The target is a bacterial transposase IS200-like domain-containing protein.

Target sequence: MPRRPRGSTGAFTYHVLNRAVRRALLFDTPADYERFEQVLMQALQRVPVLLLAYCAMPNHWHLIVWADKVSDLSRFMHWLTMTHAQRWHAQHGTAGTGPVYQGRFKGVPIESDAHLLTACRYVERNAFSGGLVARAEEWRWSSAWRRCNHREDELLHTWPIPVPSNWLESLNQA

Starting minibinder sequence: QEEALEIIARAVEEILELAREYVDEFEGSGLAEELRELIAAVAERYAGSADSETLYEAFFRLIAIVDRIDWEEEQ

In silico complex, binder last:
Amino acid sequence: MPRRPRGSTGAFTYHVLNRAVRRALLFDTPADYERFEQVLMQALQRVPVLLLAYCAMPNHWHLIVWADKVSDLSRFMHWLTMTHAQRWHAQHGTAGTGPVYQGRFKGVPIESDAHLLTACRYVERNAFSGGLVARAEEWRWSSAWRRCNHREDELLHTWPIPVPSNWLESLNQA
Amino acid sequence: QEEALEIIARAVEEILELAREYVDEFEGSGLAEELRELIAAVAERYAGSADSETLYEAFFRLIAIVDRIDWEEEQ
């Protein structure tokens, strides 16, 4: 994974997110989260994008990803959201009843190592901040959980910078 | 460089619009007014900014506000 910043080609680490339509959930049961993680794994196999961190919350999710070019980011995000929405409708028997996601994904390039650490911390502590768990690593549907349980190889790529030695502690401070 | 800055600026504008729509549809009157004021303060502080640090901070603050609204509605 190159560490050099990119200009016009769009090769960056990105903070990306999407969310359900108002008053709806993306995930109600563990099986809903598991299906999303399966779609995410399939997307990572189809498009050359690397996943560095994520957190799936009941009505939204955040990813930190690396892409060599912005077109790969767009292809990845489109395939992920369309496929997840189609499977969501199939599971719930709601084909033709309207969109699952509020709109297209939101995303920004991350231009520094300091911003990368800030973004990863925000993402990995999202369930702790939202009050769903007492500790960030307890949230099964997150990269914090996977790293703490040695399950990172199934979805995650190593970071372009070392993970700080106090990382887990930093996720859990108020 | 200019391309990355333009992407960040567009993302800030999009999340700002989303946050405003969320608050306008949020029917808790006292909390809605507080969140509307926070959104306006972020928009005013970062409006017209040409540097990526300022725009990136605005993006984070607005995401956090939208996440707060989601949490209030899910409780």

All the structures and binding outcomes described here were predicted by computer, and none was measured in an experiment.

The first variant carried Y56H, in helix 3 of the binder, and was predicted to be harmless. The tyrosine had rested against target V108, I110 and H115. The histidine kept H115, touched target E111 and hydrogen-bonded to the backbone of target P109, so a polar contact may have compensated for the lost hydrophobic ones. The starting design remained the template, the best design so far and the basis for the next variant.

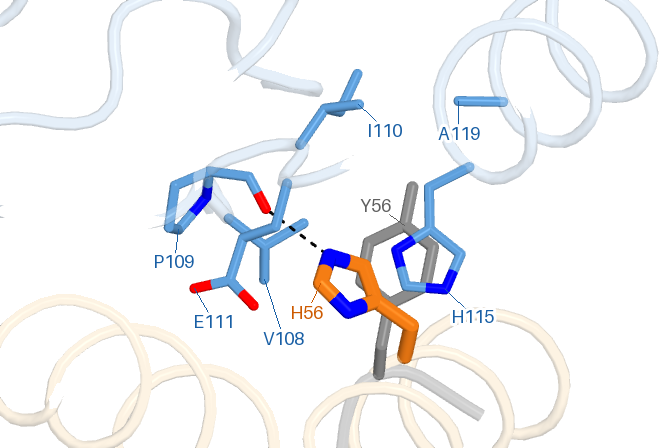
Y56H near target V108, P109, I110, E111 and H115, with the old side chain in gray, the new one in orange and target residues in blue. Only one of the repeated predictions is pictured each time, with dashes for its possible hydrogen bonds; the text follows the consensus of the predictions, so the two can differ.

Together, E25D in helix 1 and E73D in helix 3 were predicted to diminish binding greatly. Both glutamates had formed salt bridges with R22, in a target loop. Aspartate keeps the charge but reaches less far, which may have mattered at either position. The variant could not be placed reliably on the target, however, so that explanation remained untested, and the template stood.

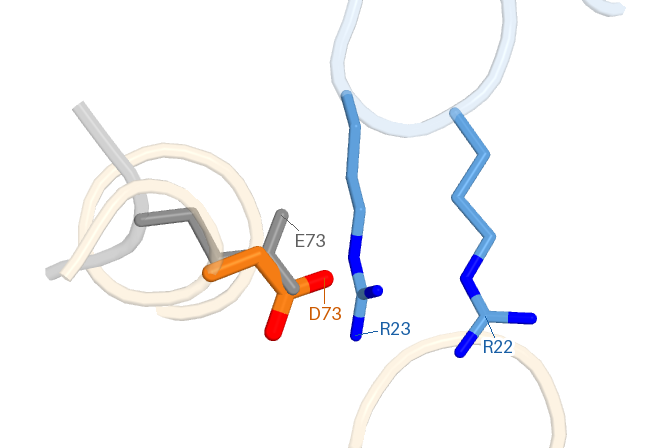
E73D beside target R22 and R23.

With E14Q, in helix 1, the binder was far less likely to bind, by the model. E14 had lain against K106 on a target strand, and the variant yielded no trustworthy complex. Glutamine is about the same size but neutral, suggesting that negative charge mattered near this lysine, although the original contact alone did not explain so large a drop. The glutamate stayed.

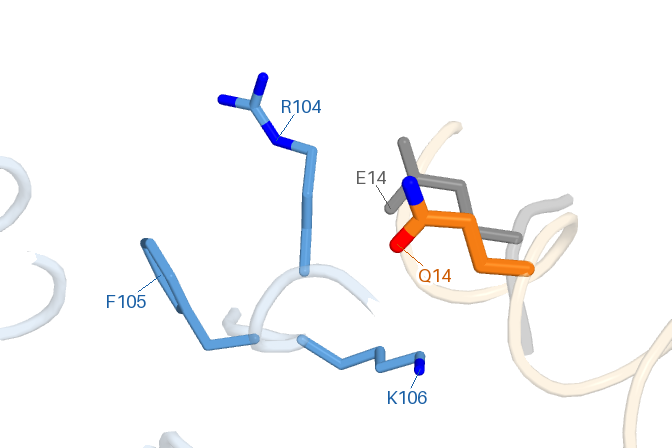
E14Q with target R104, F105 and K106.

V66I, in helix 3, left predicted binding about the same. Valine and isoleucine both only grazed target R19, so the extra carbon had little to engage. Nearby, binder I63 and A64 gained packing on target L17 and Y122, respectively, while binder F60 lost target A119. These adjustments brought no net benefit, and the replacement was not kept.

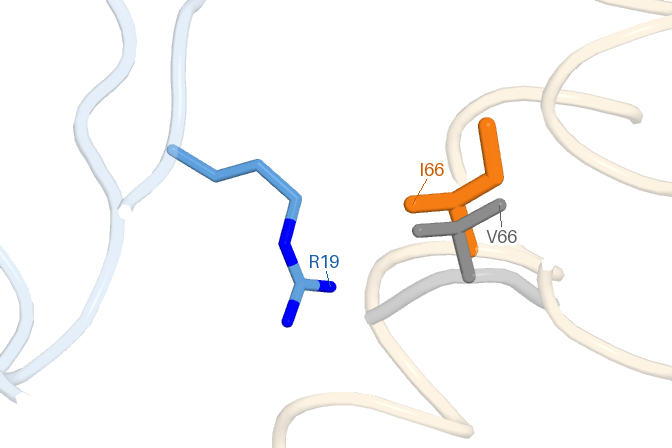
V66I next to target R19.

The pair L18D and E74N was predicted to boost binding. In helix 1, the leucine had only skimmed target R19 and Q102, whereas the aspartate formed a salt bridge with target K106. Near the end of helix 3, the glutamate's packing on target P58 and N59 gave way to a hydrogen bond from the asparagine to N59. Both new side chains plausibly suited their polar surroundings, but their contributions could not be separated. This variant became the template.

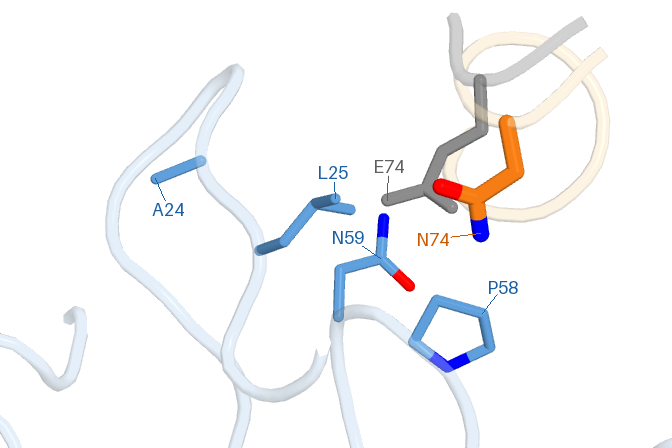
E74N among target A24, L25, P58 and N59.

Combining I8V in helix 1 with D70E in helix 3 was predicted to be harmful. The smaller valine still touched target P109 but exchanged E111 for V108. The longer glutamate preserved the salt bridge with target R19, while its hydrogen bond moved from target H60 to N59, and binder D67 lost its hydrogen bond to target N126. A disturbed polar network was one possible cause, and altered packing at position 8 another. Neither replacement was carried forward.

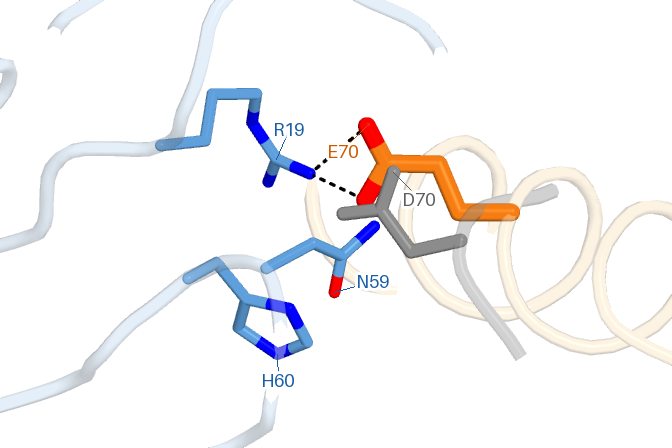
D70E with target R19, N59 and H60.

F59L, in helix 3, made little difference to predicted binding. The phenylalanine had covered target H15 and V108, and the leucine reached only V108, with binder I63 picking up the H15 contact. A smaller hydrophobic side chain therefore seemed sufficient here. The template kept its phenylalanine.

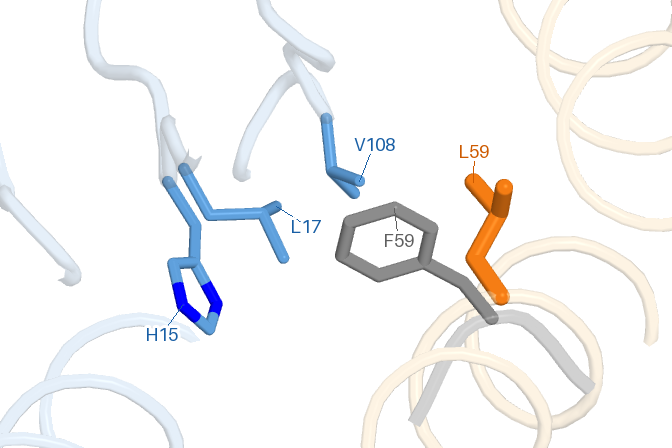
F59L against target H15, L17 and V108.

A variant with I7M and E25R, both in helix 1, was less likely to bind, by the model. Position 7 left target P109 to pack against target L73, F105 and G107. At position 25, a salt bridge with target R22 and a backbone hydrogen bond to target R23 were lost, and the new arginine sat close to the equally positive R23. Binder R10 also approached target R104. Charge repulsion was a reasonable suspect, though the methionine could have contributed, and the pair was dropped.

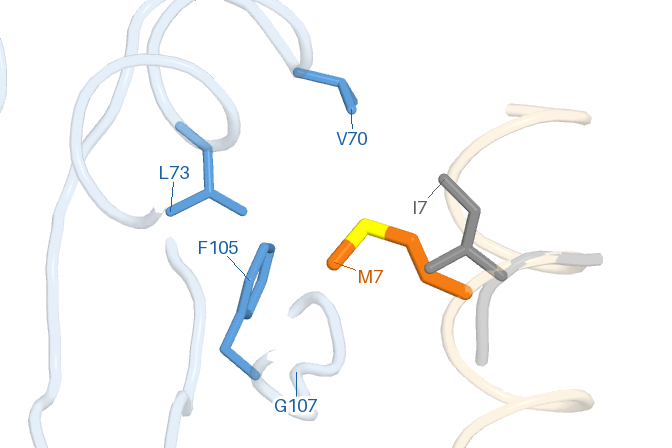
I7M near target V70, L73, F105 and G107, with the old binder laid onto the new pose.

On its own, E25K was predicted to diminish binding. The lysine still lay against target R22, but it put a positive charge where the glutamate had made a salt bridge. This single replacement supported the inference that positive charge at position 25 is unwelcome beside the target's arginine-rich loop. The template was unchanged.

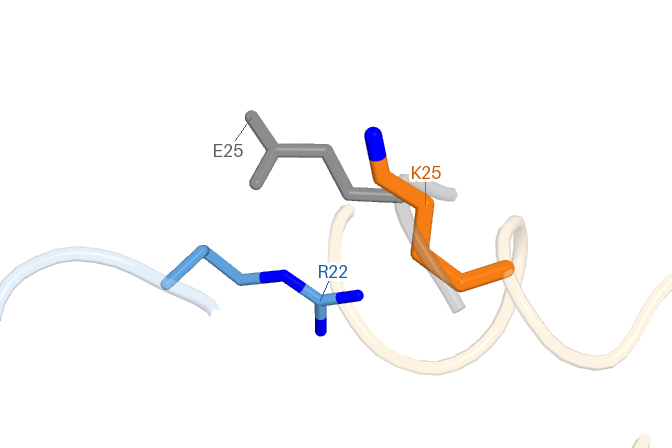
E25K beside target R22.

F26D in helix 1, joined by I69E in helix 3, was predicted to be very harmful. The phenylalanine had scarcely met target R22, and the aspartate formed salt bridges with both R22 and R23. Position 69 had no lasting target contact before or after. Elsewhere, binder Y22 lost target R19 and Q102, and binder D67 lost its bond to target N126. Charging two hydrophobic positions may have upset the binder's own packing, but the contacts did not establish the cause. The variant was discarded despite its new salt bridges.

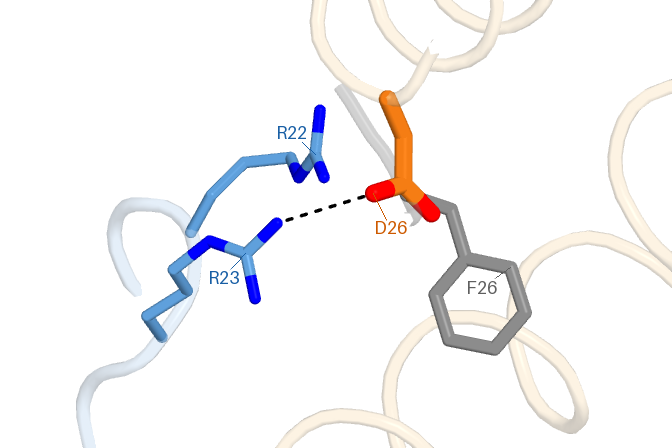
F26D with target R22 and R23.

The model rated Y22H, in helix 1, as less likely to bind. The binder's tyrosine had spread across target R19, R22 and Q102. Histidine kept R22 and hydrogen-bonded to Q102 but no longer covered R19, and the salt bridge between binder D18 and target K106 disappeared. The larger ring may have better supported this part of the interface, and it stayed in the template.

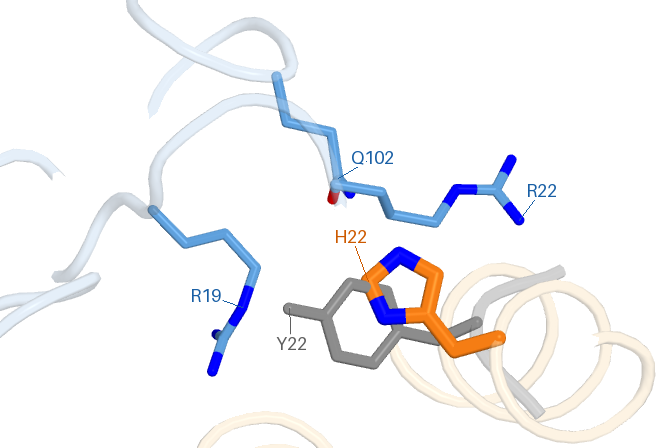
Y22H among target R19, R22 and Q102.

E25A was predicted to be harmless. Alanine gave up the glutamate's contacts with target R22 and R23, while binder S52 and Y56 gained hydrogen bonds to target E111 and the H115 backbone, respectively. The salt bridge at position 25 thus appeared dispensable, suggesting that lysine had done harm by adding repulsion more than by removing attraction. With no gain, the template retained E25.

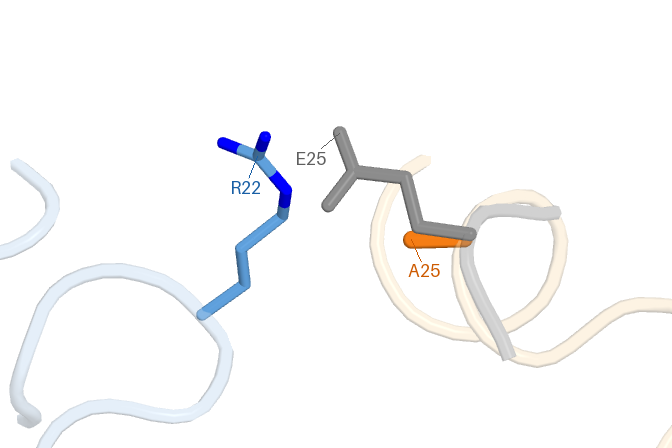
E25A near target R22.

Predicted binding fell sharply with D67S in helix 3 and Q75E at the binder's C terminus. D67 had formed a salt bridge with target R19 and hydrogen bonds with target H60, H62, Y122 and N126, whereas Q75 had only brushed target G130. No dependable bound structure emerged for the variant. A short, neutral serine could hardly sustain the aspartate's network, making it the likelier cause, although it was not tested alone. Both replacements were set aside.

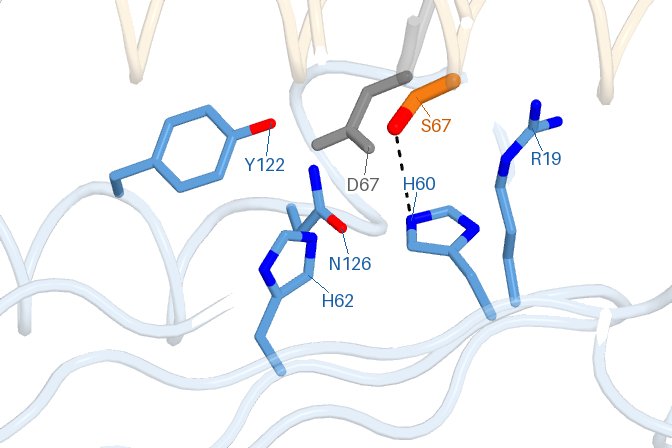
D67S with target R19, H60, H62, Y122 and N126.

F26Y in helix 1 and S52F in helix 3 were together predicted to be helpful. Position 26 stayed peripheral, grazing target R23 instead of R22. The serine had hardly reached target E111, but the phenylalanine packed against H115 on a target helix. The binder also shifted: its E14 gained a salt bridge with target K106 as its D18 lost one, and its Y22 left target R19 and Q102. The added aromatic packing may have helped, but could not be separated from the tyrosine or the shift. This variant became the template.

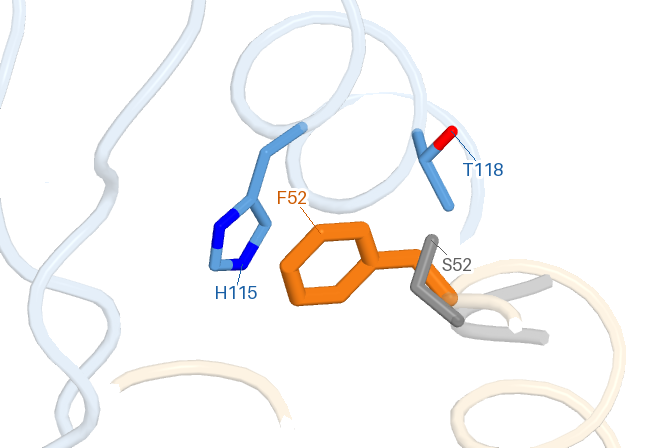
S52F beside target H115 and T118, with the old binder laid onto the new pose.

Replacing that new tyrosine, in Y26R, was predicted to boost binding. The tyrosine had only just reached target R23, and the arginine made no persistent target contact, so direct contacts did not explain the gain. The effect may have been indirect: binder E25 gained a salt bridge with target R23, and binder A11 and I63 settled against target K106 and R19, respectively, although some other contacts were lost. The variant was adopted as the template.

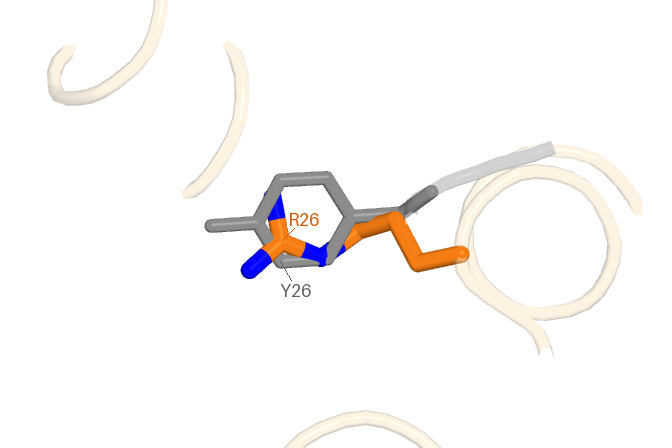
Y26R with the old binder laid onto the new pose and no target residue close enough to be drawn.

Q1S at the N terminus, with E21P in helix 1, left the binder about as likely to bind, by the model. Serine kept the backbone hydrogen bond to target E111 and added one from its side chain. Proline gave up the glutamate's salt bridges with target R22 and R23, and it also tends to strain helices. Gains may have offset losses, as binder I7 added packing on target K106 and V108. The template did not change.

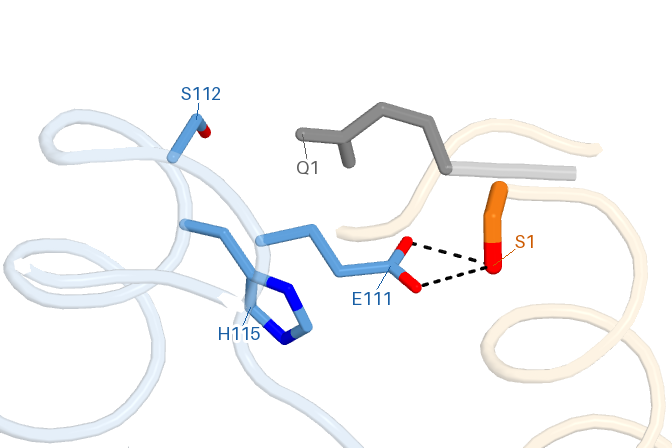
Q1S near target E111, S112 and H115.

The combination of Q1M at the N terminus and Y56F in helix 3 was predicted to be harmful. Methionine lost the backbone hydrogen bond to target E111. In this template, Y56 had hydrogen-bonded to target H15 and H115 and also packed against target T118, A119 and Y122. Phenylalanine, lacking the hydroxyl, kept only packing on H115, and the binder shifted. Since histidine had been tolerated in the starting design, position 56 may favor a ring that can hydrogen-bond, though Q1M could share the blame. The pair was not kept.

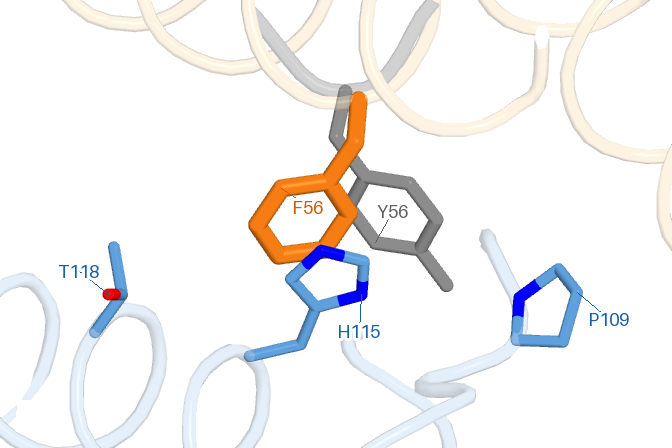
Y56F near target P109, H115 and T118, with the old binder laid onto the new pose.

The best design overall was the Y26R variant, which differed from the start by L18D, F26R, S52F and E74N. It was far more likely to bind, by the model, and its interface was predicted with confidence.

Final sequence: QEEALEIIARAVEEILEDAREYVDEREGSGLAEELRELIAAVAERYAGSADFETLYEAFFRLIAIVDRIDWEENQ

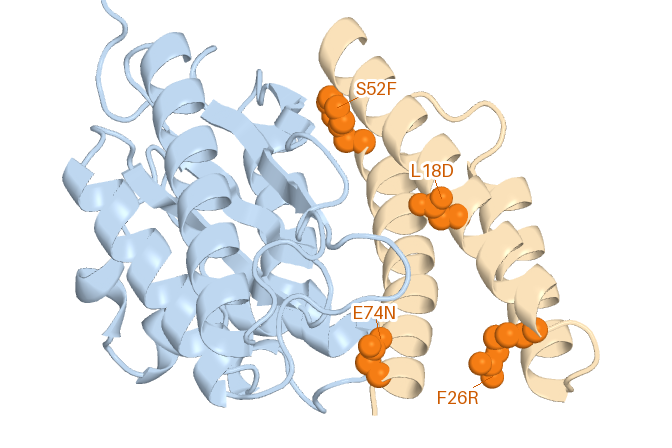
The whole final complex, with the target in pale blue, the binder in pale orange and the side chains that differ from the start as orange spheres.

For this target, the predictions favored a binder with an acidic face on helix 1 and an aromatic face on helix 3. On helix 1, E14 paired with target K106, D18 with target R19 and R22, and E21 and E25 with the R22–R23 loop. The charge at 14 seemed especially important, while those at 21 and 25 could be spared. Position 22 did better with tyrosine than histidine, and position 26 did best with an arginine that stayed off the target. Hydrophobic I7 and I8 covered target P109 and V108.

On helix 3, F52, Y56 and F60 covered the target surface around H15, H115 and Y122, with a hydrogen-bonding ring apparently preferred at 56 and either phenylalanine or leucine accepted at 59. Farther along, the predictions favored keeping the short polar side chains of D67, D70 and N74 near target H60, N59 and R23, with W71 against target L25 and P58, though these positions were never varied alone. They argued against neutralizing E14 or placing positive charge at 25, and against the paired replacements that shortened E25 and E73, removed D67, lengthened D70 or made positions 26 and 69 acidic. Even on this arginine-rich surface, extra salt bridges did not guarantee better predicted binding.